# Lab notebook: a minibinder against ribosomal protein uL29

The target was uL29, a protein of the large ribosomal subunit, here from an Elusimicrobiota bacterium and possibly only one domain of it. The binder was a helical minibinder of 88 residues. Structures and outcomes alike were computed, not measured: each effect on binding was a call based on how a structure prediction model scored the interface.

Target: MKKQELKNMTEQELSLNLEESQKTLFGYEIRHRTSPLKNPMEIRTLRRHIARIKTIFKERFNRKDQHGKI

Starting binder: SEEELERLLERLIELMIRHAKLIASGRSEEARRAFREIIRVVRRVRRVARSLGLTFVLSPRDFVRAYQMVADVAEVRAERARRRAAAQ

Structure prediction before any mutation:
């Protein structure tokens, strides 16, 4: 998902996406122990996605501290 | 079979996440029940993996990873709640 599409999501939608993304990453980590993934780039891509979501939350929380906006 | 291994791994992943959530919520008896089920599923995963020539290892680090995942989500939700309370 592109960064611009993530920035348009509500905090609730981002929270759900974060949770689902973390579950998927955990699944890859467990499966990787038995049989290395054919495309390990999937793990890196997912870690980047999670990091983007966390950055967006941090930016929005900073804006809310200043003005109390939604 | 590989299909059975995948079904068991999916079950294990779900159980470990549920266990982590129960621990985070202080629901100790439910967490202990989930942990016993995790052990049962791990035994089956090991047996099926061995029949396919694979080795499966679950370590305390895997539980720590599940706790970290649950904590990440909980932190975002708790911060939102604190900011809403402070605005009142």
């Amino acid at each position: 998902m592109k960064k611009q599409e993530l920035k348009n999501m509500t905090e609730q939608e981002l929270s759900l996406n974060l949770e689902e993304s973390q579950k998927t990453l955990f699944g890859y980590e467990i499966r990787h122990r038995t049989s290395p993934l054919k495309n390990p780039m999937e793990i890196r891509t997912l870690r980047r996605h999670i990091a983007r979501i966390k950055t967006i939350f941090k930016e929005r929380f900073n804006r809310k501290d200043q003005h109390g906006k939604i | 079979s590989e299909e059975e291994l995948e079904r068991l791994l999916e079950r294990l992943i779900e159980l470990m996440i549920r266990h982590a959530k129960l621990i985070a919520s202080g629901r100790s008896e439910e967490a202990r029940r989930a942990f016993r089920e995790i052990i049962r599923v791990v035994r089956r995963v090991r047996r099926v993996a061995r029949s396919l020539g694979l080795t499966f290892v679950l370590s305390p680090r895997d539980f720590v990873r599940a706790y970290q995942m649950v904590a990440d989500v909980a932190e975002v939700r708790a911060e939102r709640a604190r900011r809403r309370a402070a605005a009142q």

The site lay mostly on the target's helices. Greasy residues, among them L18, F26, I30, F57 and F61, sat among charged ones: basic K23, R31, R33 and K54, and acidic E11, E19, E29 and D65. T34 and S35 lay at one edge.

The starting binder met this surface with helix 1, helix 3 and the loop leading into helix 3. On helix 1, I13, M16 and I17 covered target F26, while E6 and E10 paired with target R31. On helix 3, D62, R65, D72, R77, R80 and R83 made salt bridges around a few nonpolar contacts. Each candidate below was compared with the reference, meaning the best design up to that point.

## 1. L to R at position 54

Position 54 was in the binder's loop before helix 3. In the reference, L54 rested against target T34.

With the starting design as the baseline, L to R at position 54 was predicted to raise affinity for the target. R54 hydrogen-bonded to target S35, and the backbone of neighboring binder residue T55 gained a hydrogen bond to T34. A likely reason is that a polar, charged side chain suited this polar edge better than a greasy one. The candidate became the new reference.

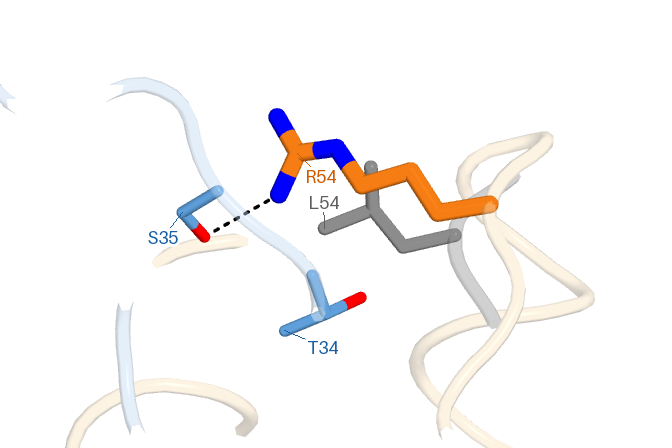
Close-up of L to R at position 54, with the old side chain in gray, the new one in orange and target residues T34 and S35 in blue. Throughout, dashed lines are the polar contacts of just the one model drawn; the discussion ignores those that don't recur across predictions.

## 2. E to P at position 79

E79 sat on helix 3 of the binder, where it lay against target F61.

The mutation likely made the binder, relative to the reference, neither tighter nor looser, as far as the prediction could tell. P79 had no steady contact with the target. Binder R83 also lost its hydrogen bond to the backbone of F61 and its salt bridge with D65, while V76 gained contact with L18. The new nonpolar contact may have offset some of the loss, but the contacts alone do not explain so even a result. The reference stayed.

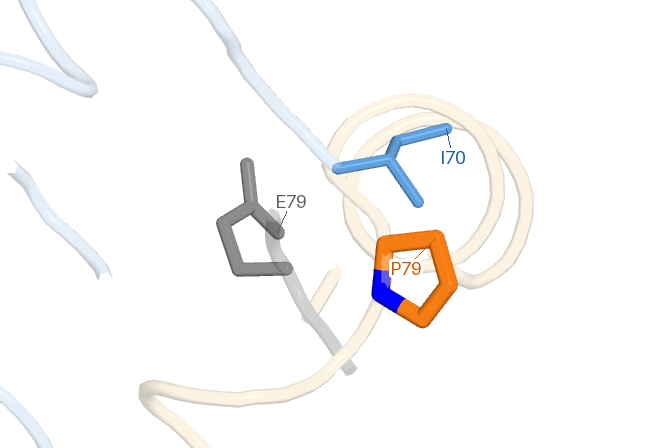
Close-up of E to P at position 79, with target residue I70 drawn.

## 3. M to A at position 16

M16, on helix 1, covered part of target F26 with a long, flexible, nonpolar side chain.

Should the binder carry this mutation, its affinity for the target was predicted to hold steady. The much smaller A16 still touched F26, and the backbone of binder V57 picked up a hydrogen bond to target R33. Perhaps the neighboring nonpolar residues covered F26 well enough that the lost bulk mattered little. The reference stayed.

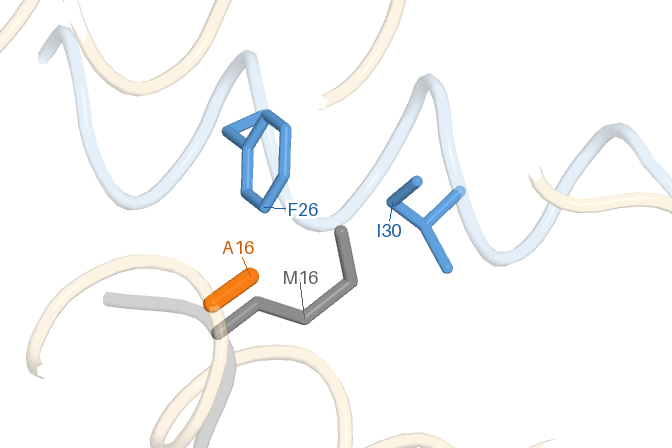
Close-up of M to A at position 16, with target residues F26 and I30 drawn.

## 4. F to T at position 56 and D to Q at position 62

This candidate carried two mutations. In the loop, F56 lay across target I30, R33 and T34. At the start of helix 3, D62 touched I30 and formed a salt bridge with R33.

When the pair was introduced into the reference, predicted binding to the target was weakened. T56 kept only marginal contact with R33 and T34, and Q62 still touched I30 but, being uncharged, could not pair with R33. The T55 backbone hydrogen bond to T34 went too. Loss of aromatic bulk and loss of a negative charge are both plausible causes, and this candidate could not separate them. The reference stayed.

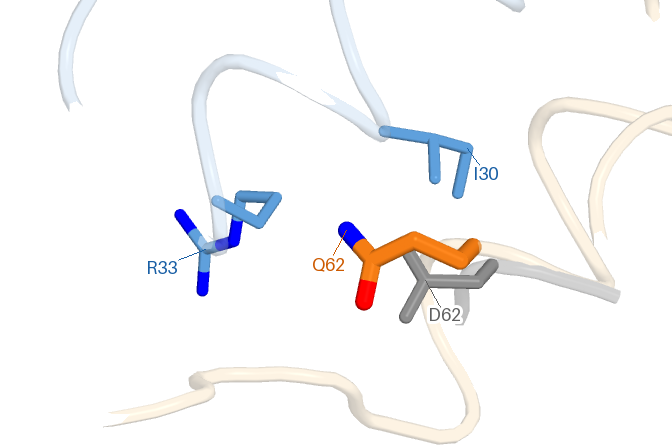
Close-up of D to Q at position 62, with target residues I30 and R33 drawn.

## 5. I to D at position 13 and E to I at position 79

I13 sat in the middle of the helix 1 contact, against target F26, G27, I30 and R31. E79, on helix 3, lay against F61. Both were changed together.

With the reference as the baseline, the pair was predicted to lower affinity for the target, and by a large margin. D13 formed a salt bridge with R31 but no longer covered F26, G27 or I30; I79 still lay against F61. Elsewhere, R54 lost its hydrogen bond to S35. The likeliest reading is that a charge at position 13 poorly replaced greasy contact, although the change at position 79 came with it. The reference stayed.

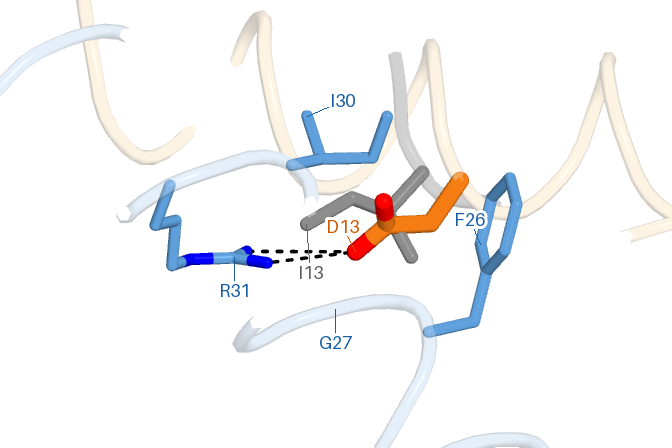
Close-up of I to D at position 13, with target residues F26, G27, I30 and R31 drawn.

## 6. L to Y at position 58 and R to L at position 77

L58, in the loop, made only slight contact with target I30. R77, on helix 3, hydrogen-bonded to S15 and formed a salt bridge with E19. This candidate changed both.

The two mutations likely made the binder, relative to the reference, a looser binder, by prediction. Y58 had no steady target contact, and L77 was left with a glancing touch on S15. A nonpolar side chain cannot replace the charge pairing with E19, so the change at position 77 is the more natural suspect, though the pair was not split. The reference stayed.

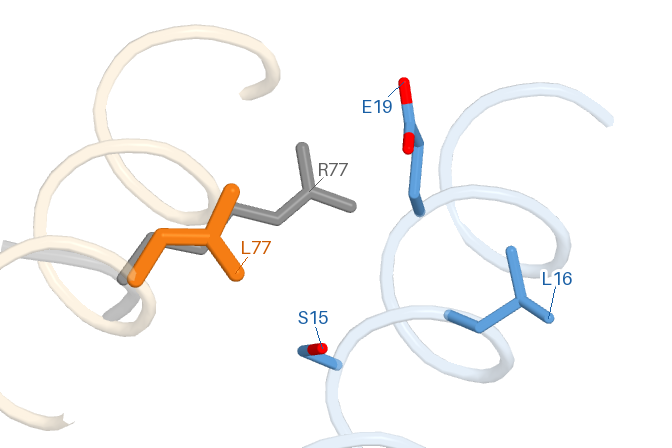
Close-up of R to L at position 77, with target residues S15, L16 and E19 drawn.

## 7. I to L at position 13 and A to Q at position 66

I13 again covered target F26, G27, I30 and R31. A66, a small residue on helix 3, also lay against F26. Both were replaced.

Should the binder carry both mutations, its affinity for the target was predicted to fall sharply. L13 reached K23 and F26 but lost G27, I30 and R31, and Q66 remained against F26. D62 lost its contact with I30, and D72 its hydrogen bond to Q22. A bulkier, polar side chain at position 66 may have disturbed the fit near F26, but the shape change at position 13 could matter as much. The reference stayed.

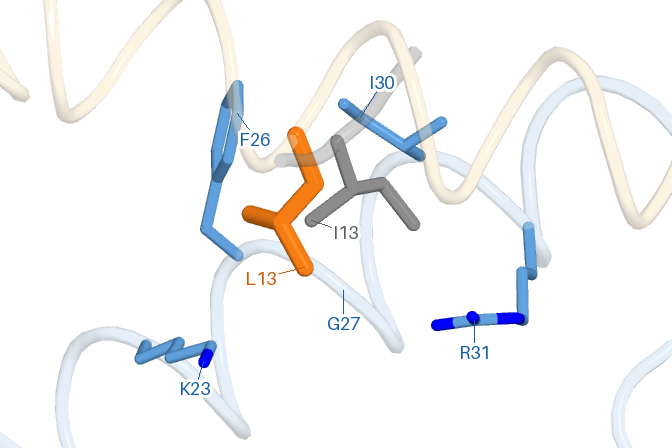
Close-up of I to L at position 13, with target residues K23, F26, G27, I30 and R31 drawn.

## 8. S to P at position 59 and D to E at position 72

S59, in the loop, had no steady contact with the target. D72, on helix 3, hydrogen-bonded to Q22 and both touched and formed a salt bridge with K54. The candidate changed both.

When the pair was introduced into the reference, predicted binding to the target was improved. P59 now lay against R33, and E72 kept the hydrogen bond to Q22 and the salt bridge with K54. Binder R61 came near the like-charged R33, which would not be expected to help. The added contact at P59 may have contributed, but the credit belongs to the pair. The candidate became the new reference.

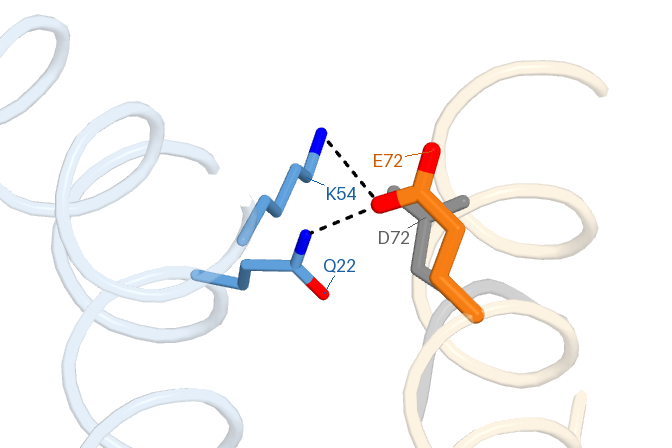
Close-up of D to E at position 72, with target residues Q22 and K54 drawn.

## 9. V to E at position 57 and R to S at position 84

V57, in the loop, only grazed target R33. R84, late in helix 3, had no steady target contact. Both were changed.

With the new reference as the baseline, the pair was predicted to keep affinity for the target at baseline. E57 still only grazed R33, and S84 touched nothing steadily. Neither site had much contact to lose, which fits the flat result. The reference stayed.

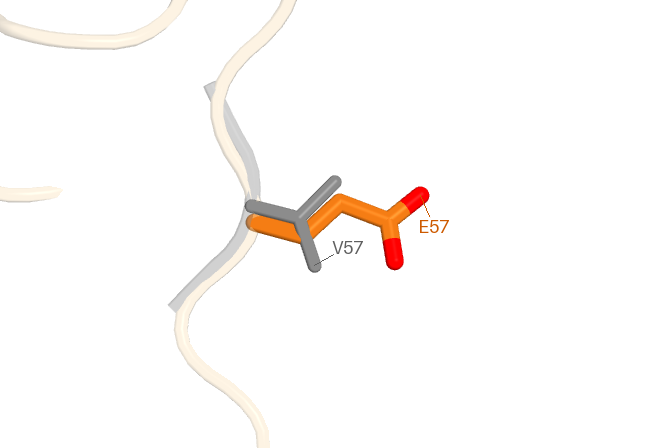
Close-up of V to E at position 57, with no target residue close enough to be drawn.

## 10. E to D at position 14

E14 sat on helix 1 with no steady contact to the target.

The mutation likely made the binder, relative to the reference, neither tighter nor looser in the model's estimate. D14 did form a salt bridge with target K23, as opposite charges can. Why this brought no predicted gain is not clear from the contacts. The reference stayed.

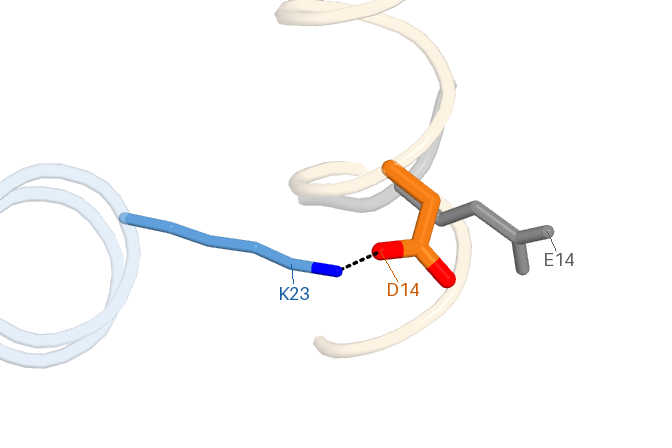
Close-up of E to D at position 14, with target residue K23 drawn.

## 11. M to L at position 69

M69, on helix 3, lay against target Q22, K23 and F26.

Should the binder carry this mutation, its affinity for the target was predicted to hold steady. L69 kept Q22 and F26 but lost K23; I17 also lost K23, and R83 its salt bridge with D65. Both side chains are nonpolar and similar in size, which probably preserved the main contact. The reference stayed.

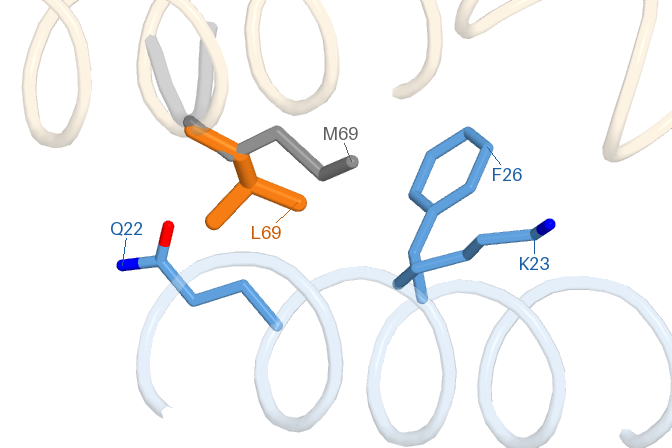
Close-up of M to L at position 69, with target residues Q22, K23 and F26 drawn.

## 12. M to L at position 16

Position 16 was revisited, with M16 still against target F26.

When L was introduced there, predicted binding to the target was left essentially unchanged. L16 kept F26 and added contact with I30. One nonpolar side chain had replaced another, so a small effect is unsurprising. The reference stayed.

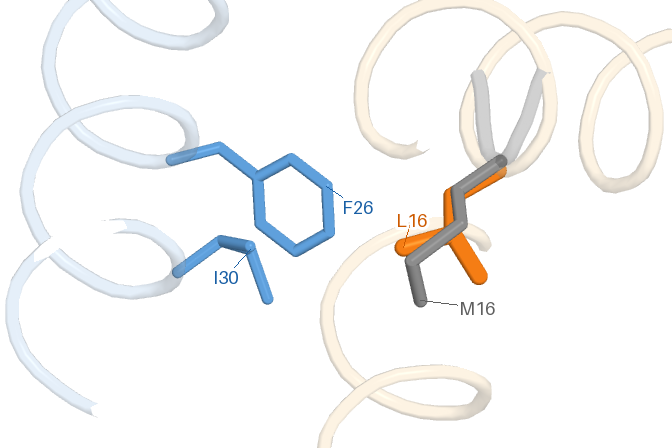
Close-up of M to L at position 16, with target residues F26 and I30 drawn.

## 13. S to N at position 25

S25, toward the end of helix 1, had no steady target contact.

With the reference as the baseline, the mutation was predicted to keep affinity for the target at baseline. N25 made no steady contact either: one small polar residue had replaced another away from the interface. The reference stayed.

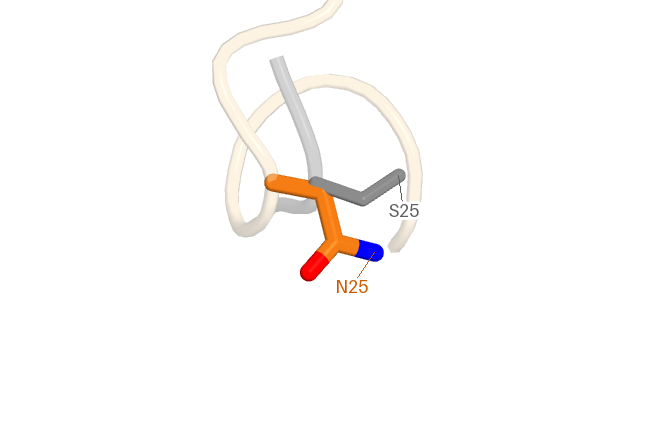
Close-up of S to N at position 25, with no target residue close enough to be drawn.

## 14. V to E at position 57 and M to L at position 69

Two positions seen before were now changed together: V57, grazing target R33, and M69, against Q22, K23 and F26.

The pair likely made the binder, relative to the reference, neither tighter nor looser, again by prediction. E57 still grazed R33, L69 kept Q22 and F26 without K23, and binder R83 gained contact with K64. The main nonpolar contact at position 69 survived, which may be why little changed. The reference stayed.

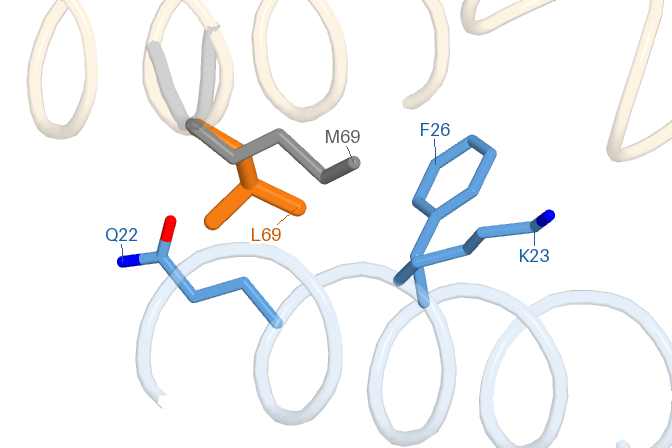
Close-up of M to L at position 69, in the candidate that also carried V to E at position 57, with target residues Q22, K23 and F26 drawn.

## 15. R to Q at position 46

R46 was on helix 2, without steady contact to the target.

Should the binder carry this mutation, its affinity for the target was predicted to hold steady. Q46 also stayed clear of the target. Elsewhere, E10 gained a salt bridge with R31, while I13 lost contact with R31 and R83 its salt bridge with D65. These mixed shifts do not point to a single cause. The reference stayed.

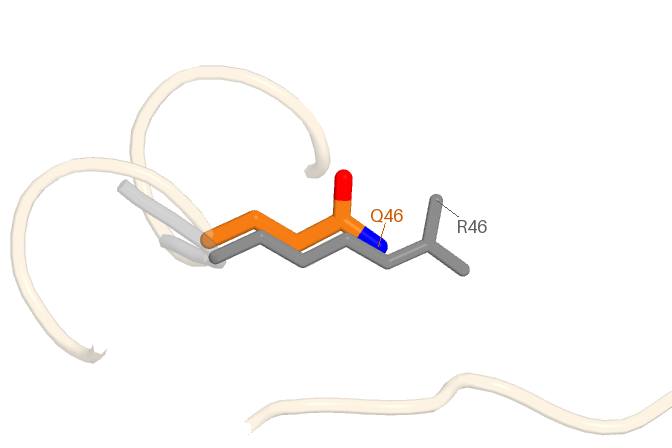
Close-up of R to Q at position 46, with no target residue close enough to be drawn.

## 16. M to L at position 16 and I to L at position 23

M16 lay against target F26, while I23, farther along helix 1, had no steady target contact. Both became L.

When the pair was introduced into the reference, predicted binding to the target was left essentially unchanged. L16 touched F26 and I30, and L23 made no steady contact. Both swaps kept a nonpolar side chain, consistent with the flat result. The reference stayed.

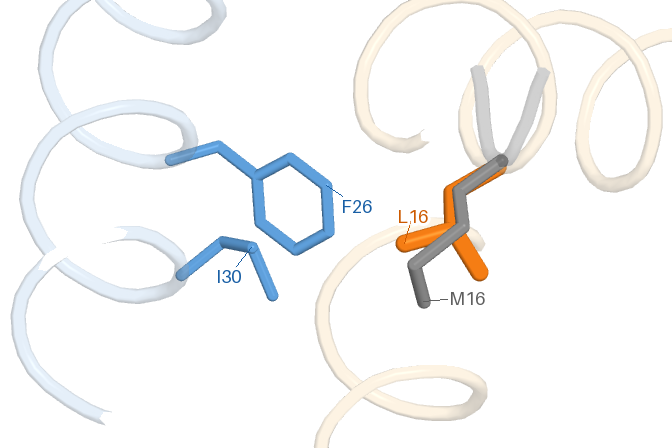
Close-up of M to L at position 16, in the candidate that also carried I to L at position 23, with target residues F26 and I30 drawn.

## The best design

The best design was the reference set in trial 8. It differed from the start by L to R at position 54, S to P at position 59 and D to E at position 72, and was predicted to bind better than the start.

Final binder: SEEELERLLERLIELMIRHAKLIASGRSEEARRAFREIIRVVRRVRRVARSLGRTFVLPPRDFVRAYQMVAEVAEVRAERARRRAAAQ

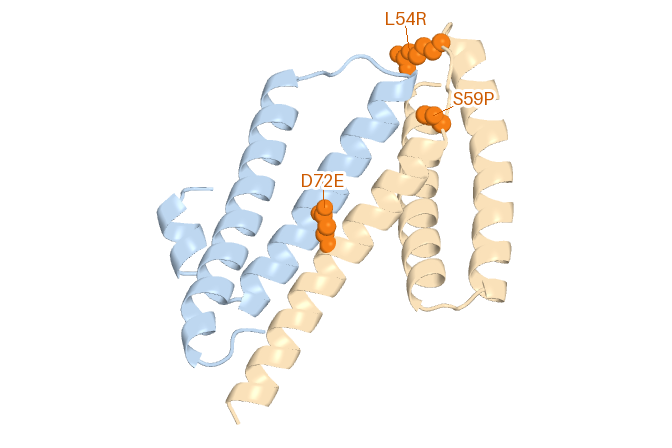
The whole final complex, with the target in pale blue, the binder in pale orange and the side chains that differ from the start as orange spheres.

## What this target wants from a binder

The predictions favor a nonpolar helix 1 face over target F26 and I30. Position 13 looked the most demanding: both candidates that replaced I13 fell far, though each carried a second mutation. Positions 16 and 69 were more forgiving. M or L served at both, and even A was tolerated at 16.

Around that patch, the predictions favor charges opposite to the target's own. An acid at position 72 suited K54, with E72 part of an improved pair. R77 facing E19 and D62 facing R33 are best kept, since candidates that lost them were predicted to be weaker, though never as single changes. F56 deserves the same caution. At the T34 and S35 edge, R54 was favored over L, the one gain traced to a single mutation. P59 is worth keeping together with E72.

What to avoid, on this evidence, is a charge in the greasy center at position 13, or the loss of charged partners on helix 3. Mutations at positions with little or no target contact, such as 25, 46 and 57, changed little in the predictions, and a new salt bridge, as at position 14, did not guarantee a gain.